# Side-chain changes in a minibinder against nucleoid-associated protein HIJ39_19375

Target, nucleoid-associated protein HIJ39_19375: MSFNPQNMQKMMKQVQKMQEDMARVQEELKDERVEAEAGGVVKTVFNGHGEIQSITIQKEAVDPEDVEMLQDLVLAAVREGQAKAQQLAQDRMGQVTNNMRIPGMPGLF

Starting binder: SNLSPGVKEMKEEYKELARQFIKNFEYVRSFKKKGPQSERTQKPIKKAEDMIEAIEEELESLD

This is the structural model for those sequences.
């Protein structure tokens, strides 16, 4: 790449904008919500950062004689919720990444 | 090279920005390690890998 000052200033401005765009999408993911459930009786909610927001367990899921079934249902809902949150983050960051252009770098565009 | 002092400083700022930008693509690349991937999710990961490689080559050419 040639060290023309005008080209370098344009590139720096575009890189800063791209960094700001990615940071904005990451911040927006905090407000996104995905839900998962197991057996119709356990529900989890995650945000787009994979942070669990809530667990809801219906009374009919609670059997003191079968704690392992409840543990299995919670684990299933947590695993599915985490997978959905990961997919959401991949989709949103993928859209930003796919739209990025770095002029002046050979082979990128 | 005998670039003016202002241009030399801009070159070093550009290098630092390029390194910070690589961090963003490393985040996208990290999705490769988080489970099964479909073709839909593999495309941005591949682009992030290509962008990291291209930026690293650019940084080497600036030294």
């Amino acid at each position: 790449m040639s060290f023309n000052p005008q080209n370098m200033q344009k590139m720096m401005k575009q890189v800063q904008k791209m960094q700001e765009d990615m940071a904005r999408v990451q911040e927006e993911l905090k407000d996104e919500r995905v839900e998962a459930e197991a057996g119709g009786v356990v529900k989890t909610v995650f945000n787009g950062h994979g942070e669990i927001q809530s667990i809801t367990i219906q009374k009919e899921a609670v059997d003191p004689e079968d704690v392992e079934m409840l543990q299995d249902l919670v684990l299933a809902a947590v695993r599915e919720g985490q997978a959905k949150a990961q997919q959401l983050a991949q989709d949103r960051m993928g859209q930003v990444t796919n739209n990025m252009r770095i002029p002046g770098m050979p082979g990128l565009f | 090279s005998n670039l003016s002092p202002g241009v030399k400083e801009m070159k070093e700022e550009y290098k630092e920005l390029a390194r910070q930008f690589i961090k963003n693509f490393e985040y996208v690349r990290s999705f490769k390690k988080k489970g099964p991937q479909s073709e839909r999710t593999q495309k941005p990961i591949k682009k992030a890998e290509d962008m990291i490689e291209a930026i690293e080559e650019e940084l080497e050419s600036l030294d």

All structures and changes in binding reported here are predicted rather than measured.

## Positions along the two helices

Design 1 carries p.Gln20Lys + p.Phe25Tyr in binder helix 1 and p.Leu62Pro in helix 2. The starting binder, which serves as the reference, cannot be placed reliably on the target, so its contacts are unknown. The predicted binding call is a loss. Proline may disturb the helix end, although its effect is not isolated.

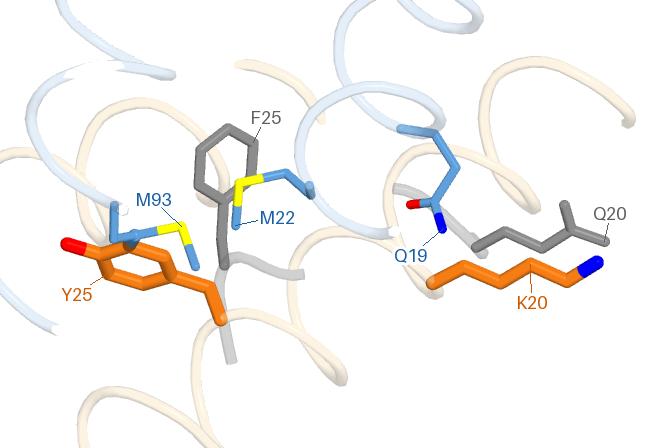
Binder changes p.Gln20Lys + p.Phe25Tyr near target Gln19, Met22 and Met93, with the old binder superposed on the new pose (old side chains gray, new orange, target blue). Throughout, dashed lines are the polar contacts of just the one model drawn; the discussion ignores those that don't recur across predictions.

Design 2 combines p.Phe21Tyr in helix 1 with p.Met51Ile + p.Glu58Pro in helix 2. Computationally, it binds less favorably than the reference. Proline lacks the amide hydrogen that a helix needs, which may contribute.

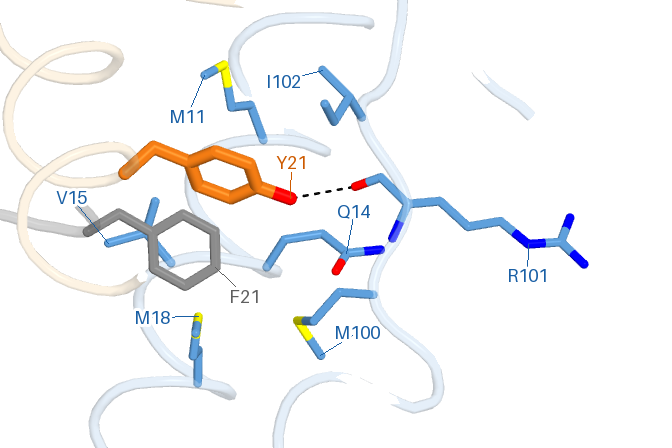
Change p.Phe21Tyr near target Gln14, Val15, Met18 and Met100.

Design 3 introduces p.Lys34Tyr at the end of helix 1, which decreases predicted affinity. No dependable contacts are available to explain this.

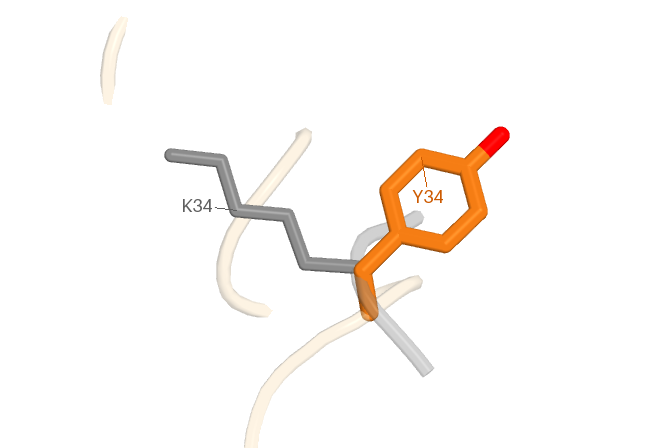
Change p.Lys34Tyr, superposed, with no target residue nearby.

Design 4 joins p.Phe31Asn in helix 1 to p.Arg40Lys + p.Lys43Gln in helix 2. Modelled target engagement is reduced, possibly through the loss of aromatic surface.

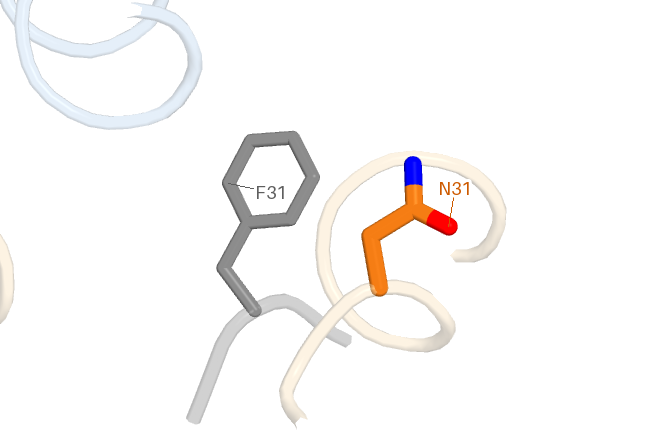
Change p.Phe31Asn, superposed, with no target residue nearby.

Design 5 carries p.Met10Tyr + p.Lys11Tyr in helix 1 and p.Lys47Val in helix 2. The computed call is a loss. The added nonpolar surface yields no well-defined complex.

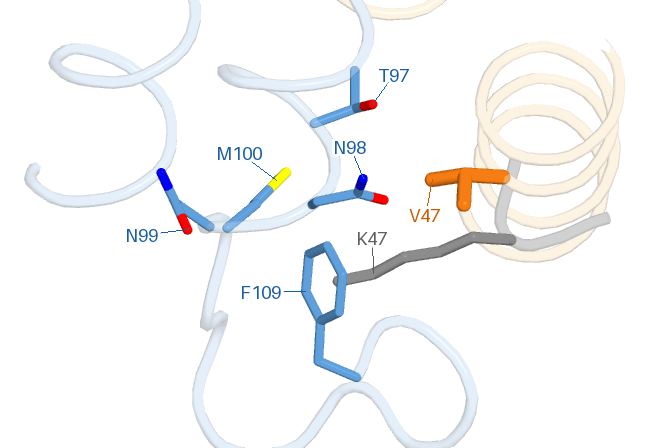
Change p.Lys47Val near target Thr97, Asn98 and Phe109.

Design 6 combines p.Lys11Tyr + p.Leu17Val in helix 1 with p.Asp50Ser in helix 2. Computationally, it binds comparably to the reference, which is retained. Its placement remains uncertain.

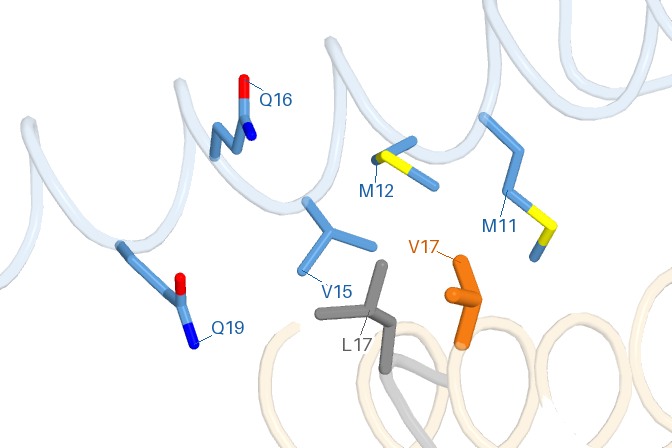
Change p.Leu17Val near target Met11, Met12 and Val15.

Design 7 introduces p.Ile22Leu in helix 1 and p.Pro44Met + p.Met51Leu in helix 2, lowering predicted affinity. In this combination, removing a helical proline is not enough to define a binding mode.

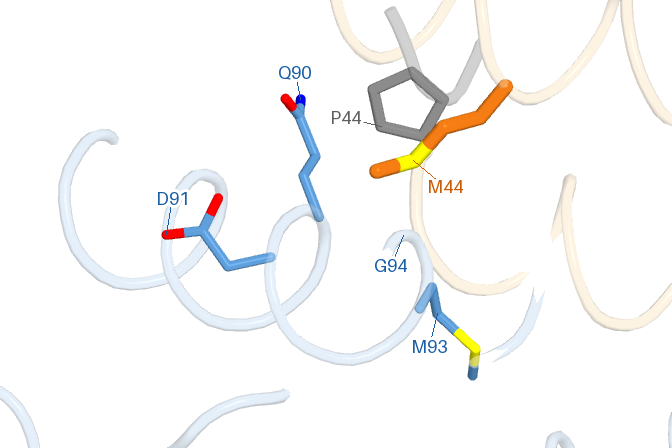
Change p.Pro44Met, superposed, near target Gln90, Asp91, Met93 and Gly94.

Design 8 alters helix 1 with p.Phe25Asn + p.Tyr27Arg + p.Phe31Ile. Modelled engagement falls, perhaps because three rings that could be buried against the target are gone.

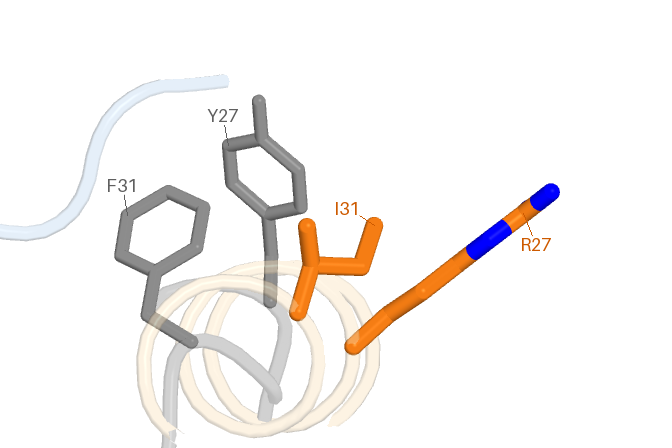
Changes p.Tyr27Arg + p.Phe31Ile, superposed, with no target residue nearby.

Design 9 carries p.Glu13Phe + p.Tyr14Met in helix 1 and p.Pro44Asn in helix 2. The predicted call is a loss, and the complex is too uncertain to suggest why.

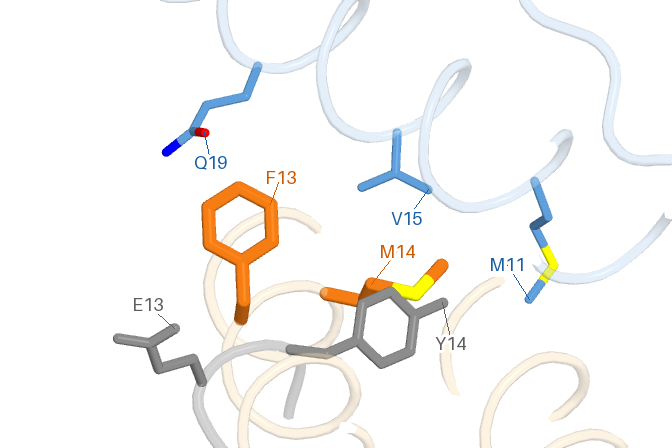
Changes p.Glu13Phe + p.Tyr14Met, superposed, near target Met11, Val15 and Gln19.

Design 10 makes the single helix 2 change p.Pro44Tyr. Computationally, it binds more favorably and becomes the reference. Binder Tyr44 rests against target Asp91, Gly94, Gln95 and Asn98. Glycine leaves an open patch on the target helix that a broad ring can plausibly cover. Methionine and asparagine also remove the proline, in designs that rank lower, so the ring itself may matter, though both come with other changes.

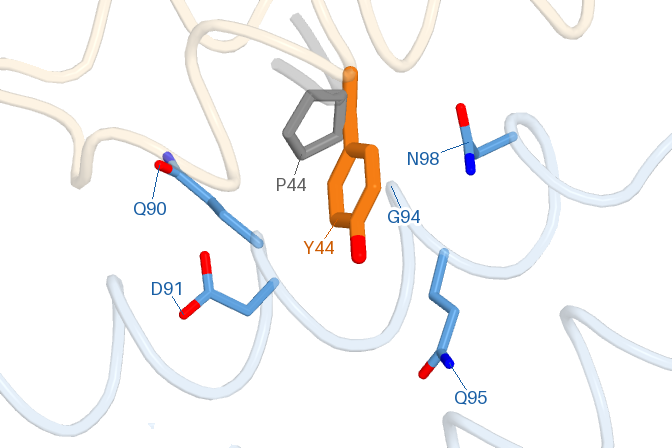
Change p.Pro44Tyr near target Asp91, Gly94, Gln95 and Asn98.

Design 11 adds p.Val7Glu + p.Asp50Arg + p.Ile55Leu. In helix 1, Val7 grazes target Phe3; in helix 2, Asp50 has no persistent partner and Ile55 meets target Ile102 and Met105. The changes increase predicted affinity and are carried forward. Contacts at all three positions stay the same, while binder Glu58 trades packing against target Met1 for a hydrogen bond to Ser2. All three new residues favor helices more than the old ones, so a steadier fold may contribute.

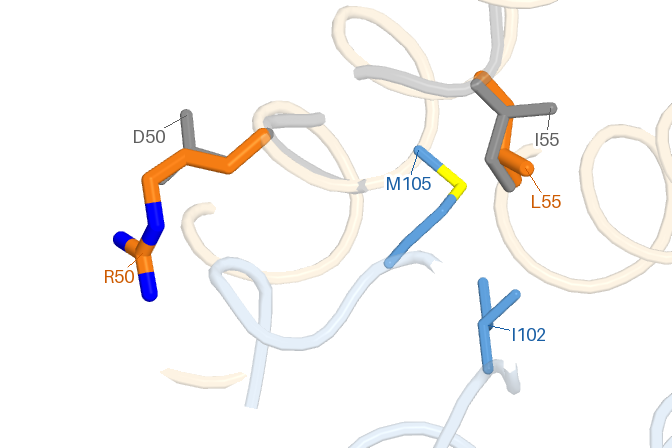
Changes p.Asp50Arg + p.Ile55Leu, with target Ile102 and Met105.

## Helix 1 and the connecting loop

Design 12 carries p.Phe25Leu + p.Pro36Val + p.Gln37Thr. Binder Phe25 lies against target Met18, Thr97 and Ile102; in the loop, Pro36 has no lasting contact and Gln37 brushes target Gln90. Modelled engagement improves greatly, making this the reference. Leu25 retains only target Thr97, while Val36 and Thr37 skim the target's glutamines, including Gln87 and Gln90. Binder Phe21 and Met51 gain target Arg101, and Met51 also gains Met100, although other packing is lost. The binder may settle differently, but the contacts do not explain so large a gain.

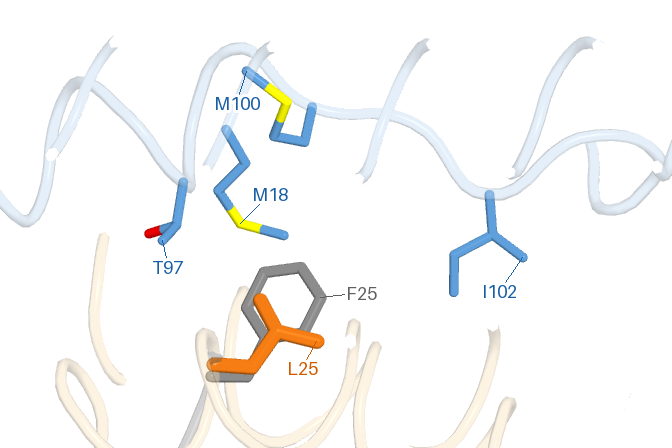
Change p.Phe25Leu near target Met18, Thr97, Met100 and Ile102.

Design 13, p.Leu25Phe + p.Lys32Leu + p.Val36Pro, restores two starting residues. Beforehand, binder Leu25 meets target Thr97, Lys32 in helix 1 lacks a stable partner, and Val36 skims target Gln86, Gln87 and Gln90. The predicted call is a gain, and the design becomes the reference. Phe25 spans target Met18, Thr97 and Met100. Leu32 sits against target Gln90 and Gly94, with a backbone hydrogen bond to Gln90, and the Pro36 backbone bonds to target Gln86 and Gln90. Fuller nonpolar packing and a stiffer loop may act together.

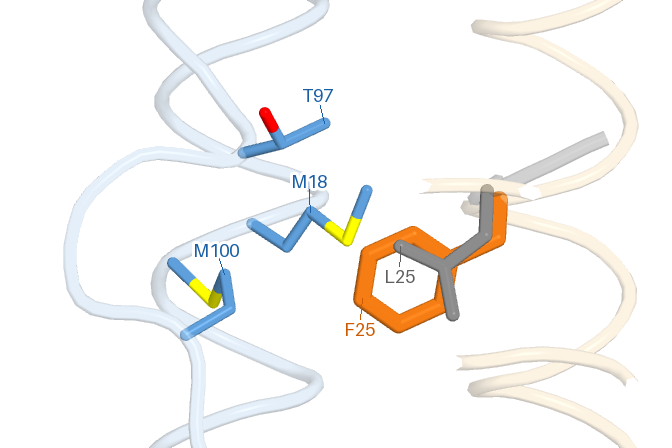
Change p.Leu25Phe near target Met18, Thr97 and Met100.

## The surface facing the target's helices

Design 14 alters helix 1 with p.Glu13Asp + p.Leu17Tyr + p.Asn24Gln. Glu13 touches target Met8, Leu17 touches target Met11 and Met12, and Asn24 hydrogen-bonds to the target's Val15 backbone while contacting Met18 and Met22. Computationally, the design binds less favorably than the reference. The new residues keep these contacts and add others, but binder Pro36, Ser38 and Thr41 lose hydrogen bonds to target Gln86, Gln87 and Gln90, respectively. Extra bulk on helix 1 may displace the distant loop.

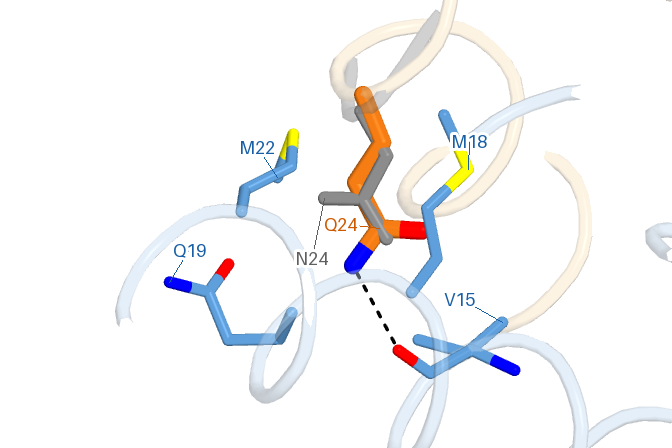
Change p.Asn24Gln near target Val15, Met18, Gln19 and Met22.

Design 15 introduces p.Phe21Val + p.Phe25Ala + p.Arg40Gln. The two helix 1 rings together cover target Gln14, Val15, Met18, Thr97 and Met100, and Arg40 in helix 2 forms a salt bridge with target Asp91. The changes sharply decrease predicted affinity. Val21 reaches only target Met11 and Met100, Ala25 makes marginal contact, and Gln40 has no regular partner. An underfilled hydrophobic interface and the lost charge pair probably share the cost.

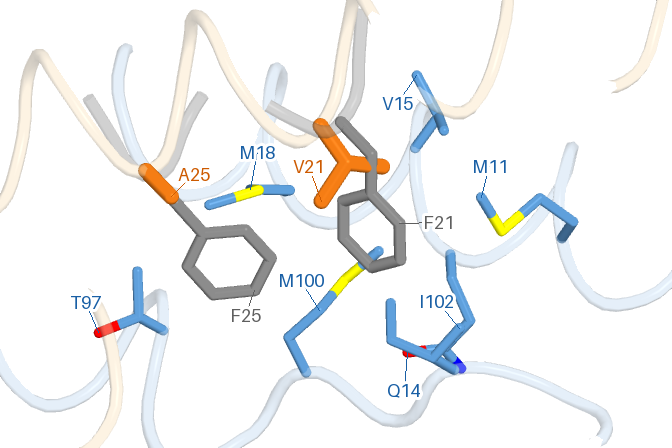
Changes p.Phe21Val + p.Phe25Ala near target Val15, Met18, Thr97 and Met100.

Design 16 carries p.Phe31Arg + p.Thr41Ala + p.Tyr44Ser. Binder Phe31 contacts target Ala89 and Met93; in helix 2, Thr41 hydrogen-bonds to target Gln87 and Gln90, and Tyr44 covers target Gly94 and Gln95. Modelled engagement is greatly reduced. Arg31 and Ser44 scarcely reach the target, and Ala41 touches target Gln90 but makes neither hydrogen bond. Placing a charge at a nonpolar patch while trimming two other anchors likely loosens the hold on this target helix.

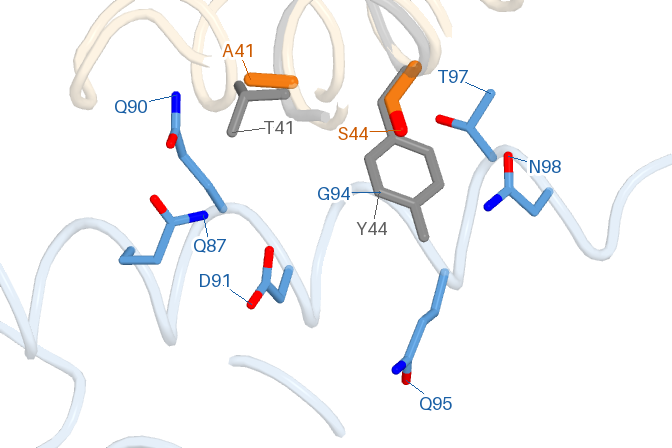
Changes p.Thr41Ala + p.Tyr44Ser near target Gln87, Gln90, Gly94 and Gln95.

Design 17 combines p.Leu17Gly + p.Asn24Ile + p.Phe31Val in helix 1. All three old residues contact target methionines, and Asn24 also bonds to the target's Val15 backbone. The predicted call is a large loss. Gly17 keeps only glancing contacts, Ile24 meets target Met18 without the hydrogen bond, and Val31 still touches target Ala89 and Met93. Less buried surface, the missing bond and a glycine-weakened helix are all plausible causes.

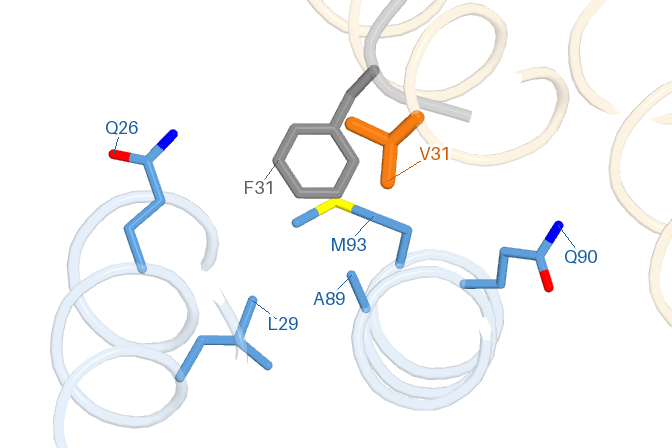
Change p.Phe31Val near target Leu29, Ala89 and Met93.

## The complete interface

Design 13 is the best overall, with a confidently modelled interface and predicted binding far better than the start. It carries p.Val7Glu + p.Lys32Leu + p.Gln37Thr + p.Pro44Tyr + p.Asp50Arg + p.Ile55Leu.

Final binder: SNLSPGEKEMKEEYKELARQFIKNFEYVRSFLKKGPTSERTQKYIKKAERMIEALEEELESLD

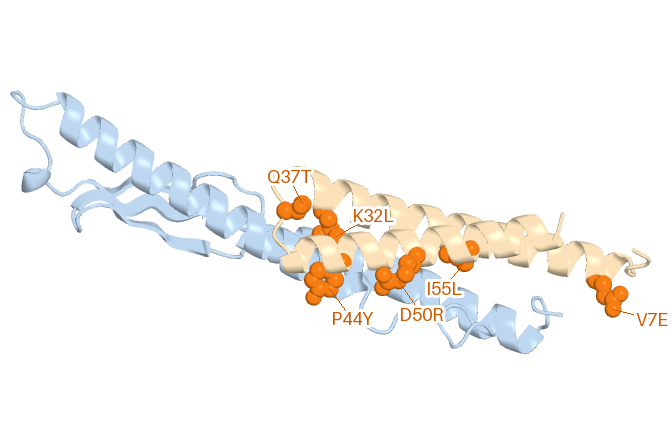
The final complex, with the target pale blue, the binder pale orange and side chains that differ from the start as orange spheres.

The predictions favor a largely hydrophobic helix 1 face against the target's methionine-rich helices: leucine at binder positions 17 and 32, phenylalanine at 21 and 31, and phenylalanine or leucine at 25. On helix 2, they favor tyrosine at 44 over target Gly94, the only gain traced to a single change, and nonpolar residues at 51 and 55 beside target Ile102.

The favored polar contacts link binder Asn24 to the target backbone, Arg40 to target Asp91, and the Pro36 backbone, Ser38 and Thr41 to the target's glutamines. Judging from combined changes, the predictions argue against shrinking the aromatic anchors or making them polar, enlarging positions 17 and 24 together, and putting proline or glycine into the helices.